# Changing a minibinder for an Asgard dtxR-type protein

The target is an HTH dtxR-type domain-containing protein from the Asgard group.

Target sequence: MEMTKALEDYLKTIYTIETERGSVGVSDIAETMNVKAPSVTTALQRLRKLGLVDYQPYQEVHLTEKGFRVASKIQERFQVLYDFLLLLGIGDEIANLDACEIEHVAHRETIACLTEFLKFMREGPRMPKWLSCFKEFQESGKFPEQCSGL

Starting minibinder: NNNLSSKQKNELKLFVWLLRKKLRKKGLSKKEIEKYVKIFKEVFEKYPGYDIEELYEIFLKAVEKEVKQ

All structures here are computed, so every effect on binding is a prediction rather than a measurement.

1. What does N10→K, in the binder's first helix, do? Predicted binding is essentially unchanged, and the starting sequence remains the working design. Asparagine only grazes target E76, whereas the longer, positive lysine lies against it and forms a salt bridge. The contacts do not explain why this brings no gain.

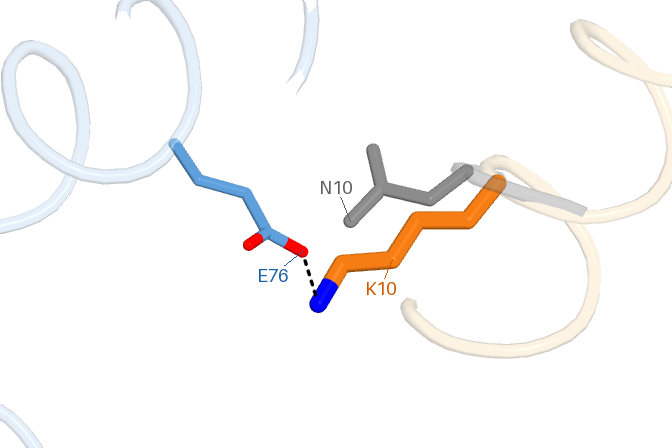
Binder N10→K beside target E76, with the old side chain gray, the new one orange and target residues blue. Dashes in these pictures mark polar contacts in a single prediction; the description keeps to bonds found in a majority of the models.

2. How does the design fare with R20→Y, further along that helix? It ranks worse, so arginine stays. Binder R20 hydrogen-bonds to the backbone of target E18 and T19 and rests against target G22. Tyrosine cannot be placed reliably, and probably cannot reproduce the way arginine offers hydrogen bonds to neighboring backbone oxygens.

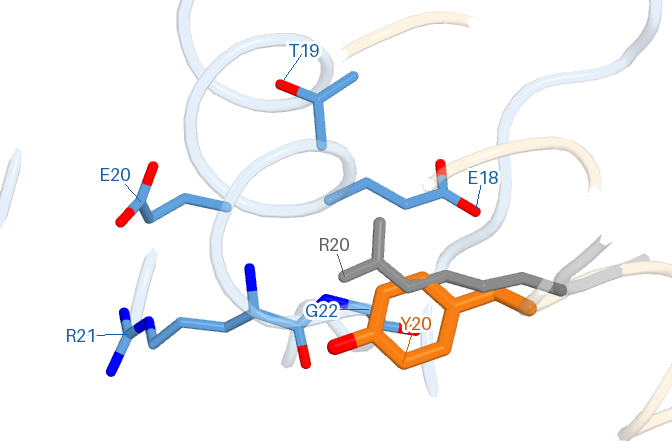
Binder R20→Y with target residues E18 through G22.

3. What follows from R20→K + R24→Y + K30→L + E34→D, spanning the first two helices? Predicted affinity is far lower, and the set is dropped. Besides R20's backbone bonds, it puts at risk hydrogen bonds from binder R24 to target H62 and from binder K30 to target S23; binder E34 has little contact to lose. All the replacements have uncertain positions, and none can be blamed individually.

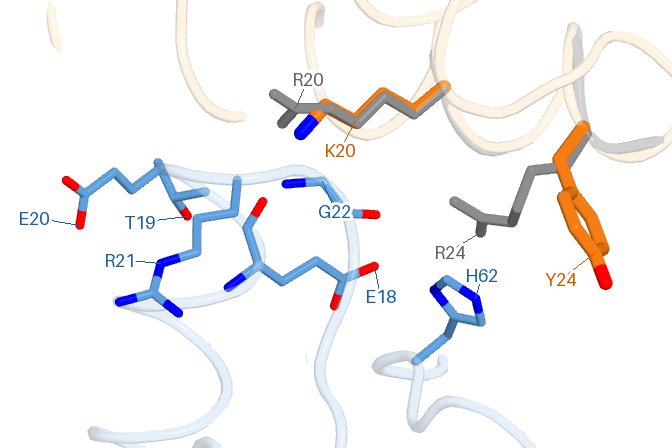
Binder R20→K + R24→Y laid onto the earlier design's pose, near target E18, T19, G22 and H62.

4. Where does K13→Y + R24→H + K30→I + E34→N rank? It ranks far lower and is set aside. Binder K13 and E34 only skim the target, so losing the hydrogen bonds of R24 and K30 is a plausible cause. With no dependable placement for the new side chains, that remains an inference.

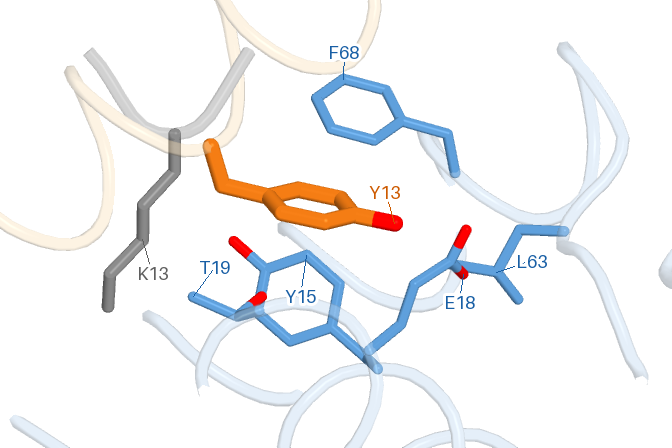
Binder K13→Y near target Y15, T19 and F68.

5. Does K13→N alone make a difference? It is predicted to be harmless, but offers no advantage and is not kept. Lysine brushes target Y15 and F68, while asparagine's amide hydrogen-bonds to Y15. Such a bond may merely replace one with water.

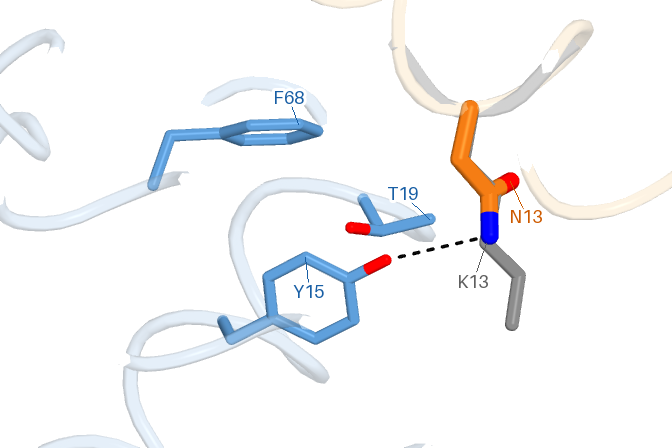
Binder K13→N with target Y15, T19 and F68.

6. What is the effect of R24→S in the first helix? Predicted binding is reduced, so R24 remains. Arginine both lies against target H62 and hydrogen-bonds to it. Serine's position is uncertain, but it is probably too short to do the same job despite being polar.

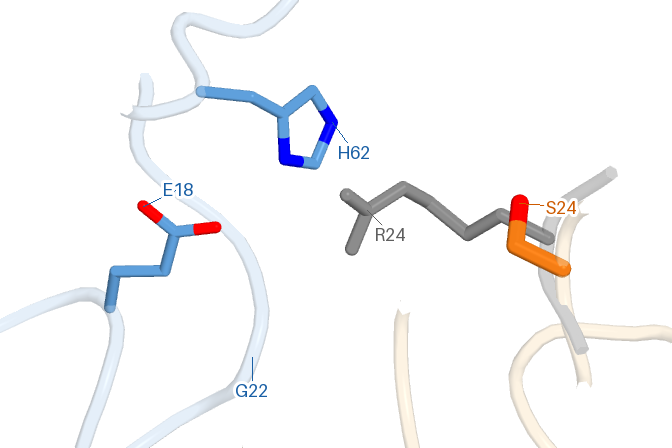
Binder R24→S with target E18, G22 and H62.

7. How does W17→F + L28→V compare? It ranks far better and becomes the working design. In the first helix, tryptophan rests on target T64, E65 and F68; the smaller phenylalanine ring meets L63, E65 and F68. Binder K21 also settles against target E65 and gains a salt bridge with it. Binder position 28, in a loop, makes no lasting contact before or after. The ring swap may let the helix seat differently, but this round does not separate the changes.

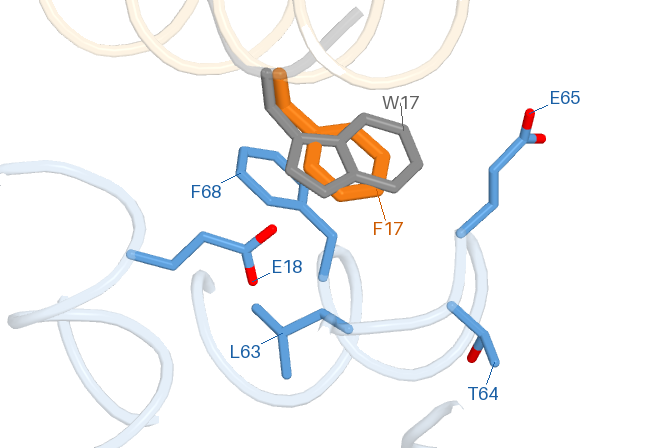
Binder W17→F among target L63, T64, E65 and F68.

8. What happens with F17→L? Predicted affinity is much lower, and phenylalanine is retained. Its contacts with target L63, E65 and F68 give way to a leucine with no reliable placement. Being hydrophobic seems insufficient here, and the patch may need a broad aromatic ring.

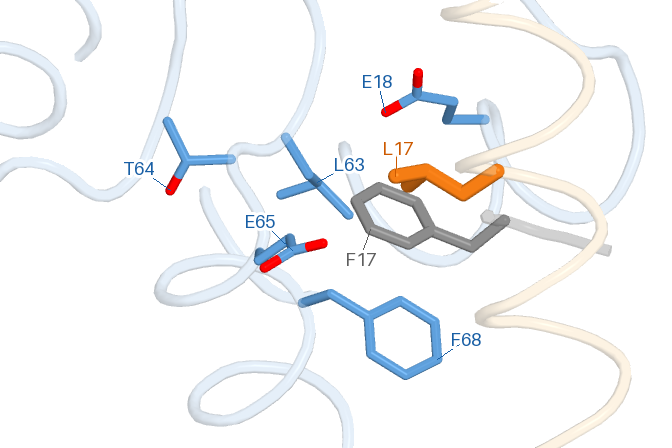
Binder F17→L among target L63, E65 and F68.

9. What comes of L14→F + F17→Y + K21→S + K30→R? The variant ranks lower and is not adopted. Binder position 14 still touches target F68, and position 30 still bonds to target S23. Tyrosine keeps the ring contacts and adds hydrogen bonds to the backbone of target L63, T64 and E65, but serine gives up the E65 salt bridge. That loss may outweigh the new bonds, although it is not tested alone.

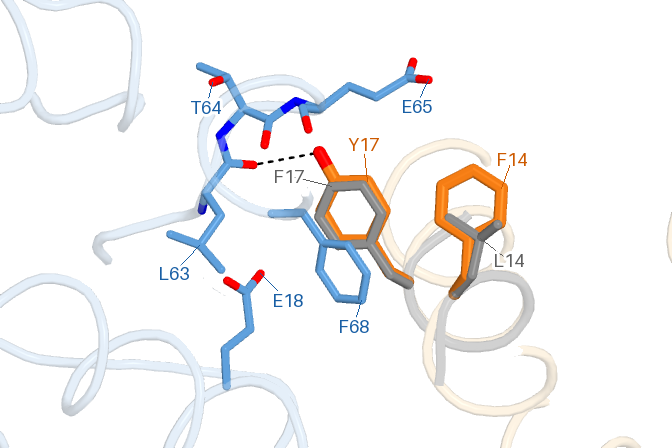
Binder F17→Y + L14→F with target L63, T64, E65 and F68.

10. How does K13→V + F17→R + L18→S + R24→Y turn out? It is predicted to be very harmful and is discarded. In the working design, binder K13 touches target T19, and binder R24 pairs with target E18 as well as holding H62. Removing these side chains along with the F17 ring probably costs too much of the interface, though none of the replacements can be located with confidence.

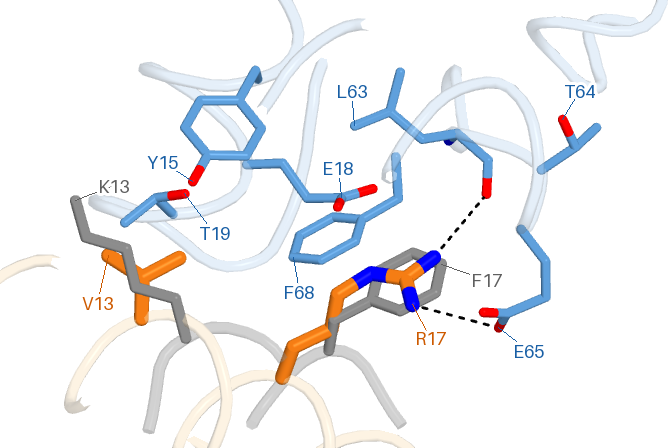
Binder F17→R + K13→V near target T19, L63, E65 and F68.

11. What does K13→L + L18→K + K30→E + K41→H do? Predicted binding is greatly reduced, so the working design stands. Leucine preserves the contact with target T19, and binder positions 18 and 41 have little or no contact either way. Glutamate at 30, however, trades the bond to target S23 for a negative charge close to target E60, and binder K21 loses its salt bridge. Charge repulsion is a likely contributor.

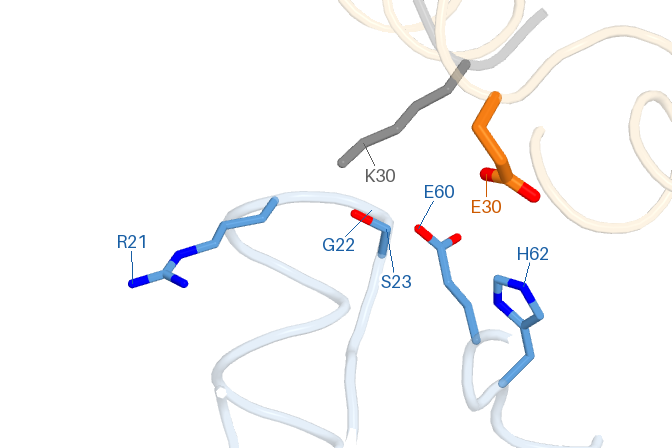
Binder K30→E near target S23, E60 and H62.

12. Where does N2→S + L14→E + F17→W + K21→S place the design? It ranks far worse and is left behind. Binder position 2 stays clear of the target, and tryptophan resumes its original contacts. Glutamate at 14 sets a charge against the nonpolar ring of target F68, while serine forfeits the salt bridge to target E65. Either could plausibly hurt.

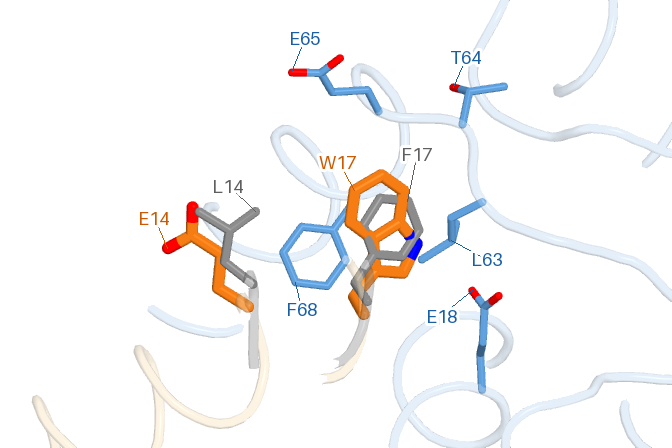
Binder F17→W + L14→E with target T64, E65 and F68.

13. Does L18→S matter by itself? Predicted binding is about the same, and leucine stays. This first-helix residue only just reaches target E65, and serine makes no consistent contact. The result suggests that the other changes drive the decline in round 10.

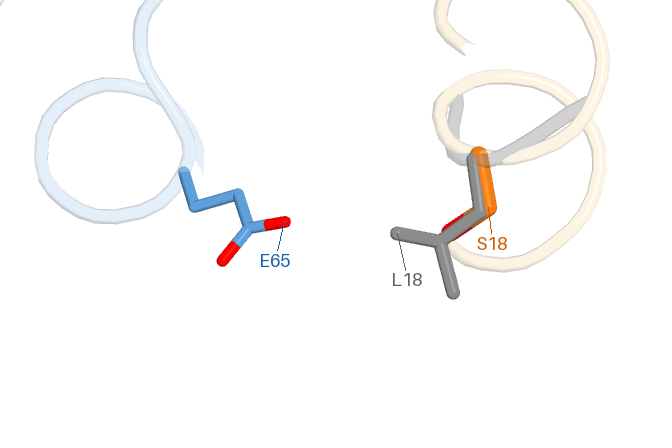
Binder L18→S beside target E65.

14. What about L18→I + R24→T? Predicted affinity is far lower, and neither change is kept. Both new side chains have doubtful positions. Since binder position 18 tolerates serine, suspicion falls on threonine, which probably cannot reach target H62 and has no charge to pair with target E18.

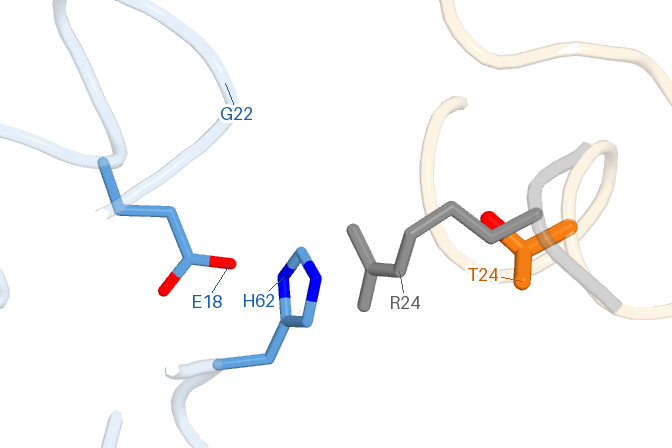
Binder R24→T with target E18, G22 and H62.

15. How does the design respond to N10→K + K13→P + K21→T + L55→M? It ranks much lower, and the set is rejected. Beforehand, binder N10, K13 and K21 meet target E76, T19 and E65 respectively, while L55, in the third helix, has no steady partner on the target. Afterward, none is reliably placed. Proline may disrupt the first helix, since it lacks a backbone hydrogen-bond donor, and removing K21's charge may add to the cost.

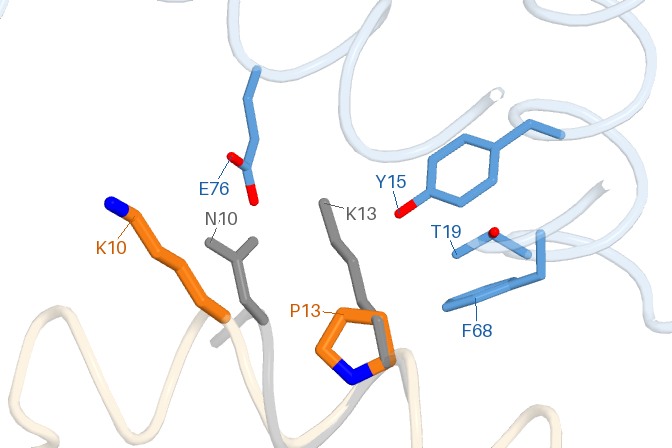
Binder K13→P + N10→K near target Y15, T19, F68 and E76.

16. What is the result of L14→Y? Predicted binding is improved, and tyrosine joins the working design. Both side chains lie against target F68, but an aromatic ring may match that surface better. The gain comes even though binder K13 slips away from target T19.

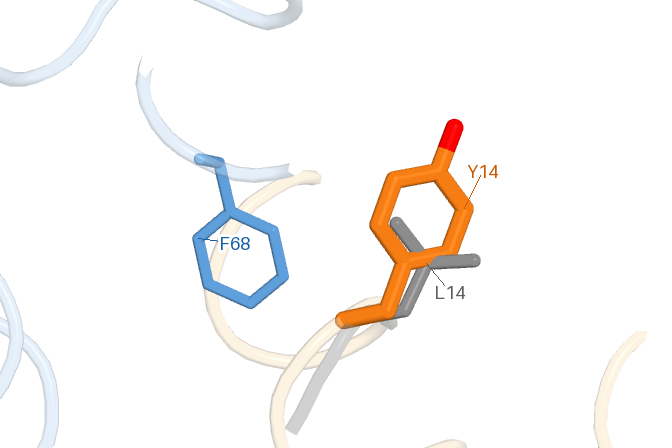
Binder L14→Y beside target F68.

17. How does N10→K + K13→I + F17→W + K21→R fare? It ranks higher and is carried forward. Lysine replaces a hydrogen bond to target E76 with a salt bridge, and isoleucine fits against target T19 and F68, where K13 had little contact. Tryptophan spans target E18, T64, E65 and F68. Binder K21, by now only grazing target E65, gives way to an arginine that forms a salt bridge with target D54 and hydrogen-bonds to the L63 backbone. The gain belongs to the set: N10→K alone is neutral in round 1, and F17→W also appears in the much lower-ranked variant of round 12.

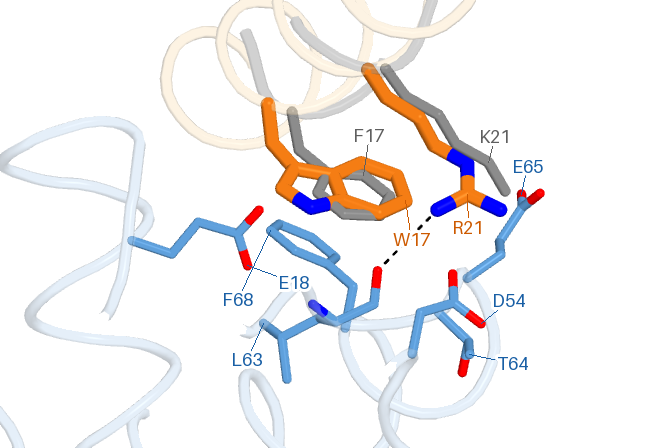
Binder F17→W + K21→R with target E18, D54, L63, T64, E65 and F68.

The best design overall comes from round 17 and ranks far better than the start, with a confidently modeled interface. It carries N10→K + K13→I + L14→Y + K21→R + L28→V, with position 17 back at tryptophan.

Final sequence: NNNLSSKQKKELIYFVWLLRRKLRKKGVSKKEIEKYVKIFKEVFEKYPGYDIEELYEIFLKAVEKEVKQ

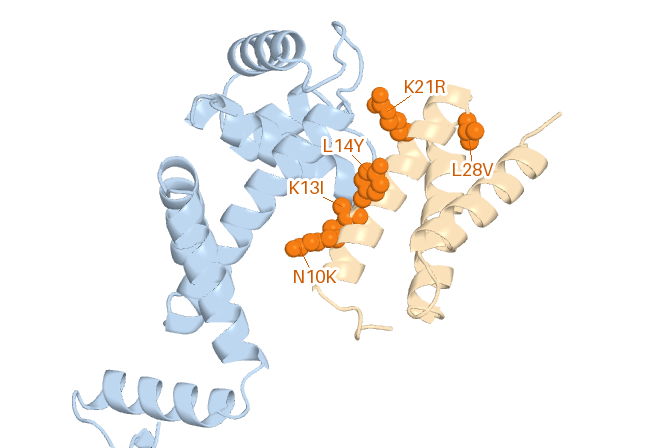
The final complex, with the target pale blue, the binder pale orange and side chains that differ from the start as orange spheres.

The predictions favor a binder whose first helix covers target F68 and its neighbors with aromatic and nonpolar side chains. That means tyrosine at binder position 14 and phenylalanine or tryptophan at 17, depending on the surrounding residues, joined by isoleucine at 13 in the best combination.

Around this patch, they favor long, positive side chains. Binder R20 bonds to the backbone of target E18 and T19, binder R24 holds target H62, and the single replacement tried at each lowers predicted affinity. Binder K10, R21 and the second helix's K30 form salt bridges with target E76, D54 and E60 respectively, though their individual benefits are not established.

The predictions argue against leucine at binder position 17 and against giving up R20 or R24. Less directly, because the evidence comes from combined changes, they also discourage negative charge at 14 or 30, a short polar residue at 21, and proline within the first helix.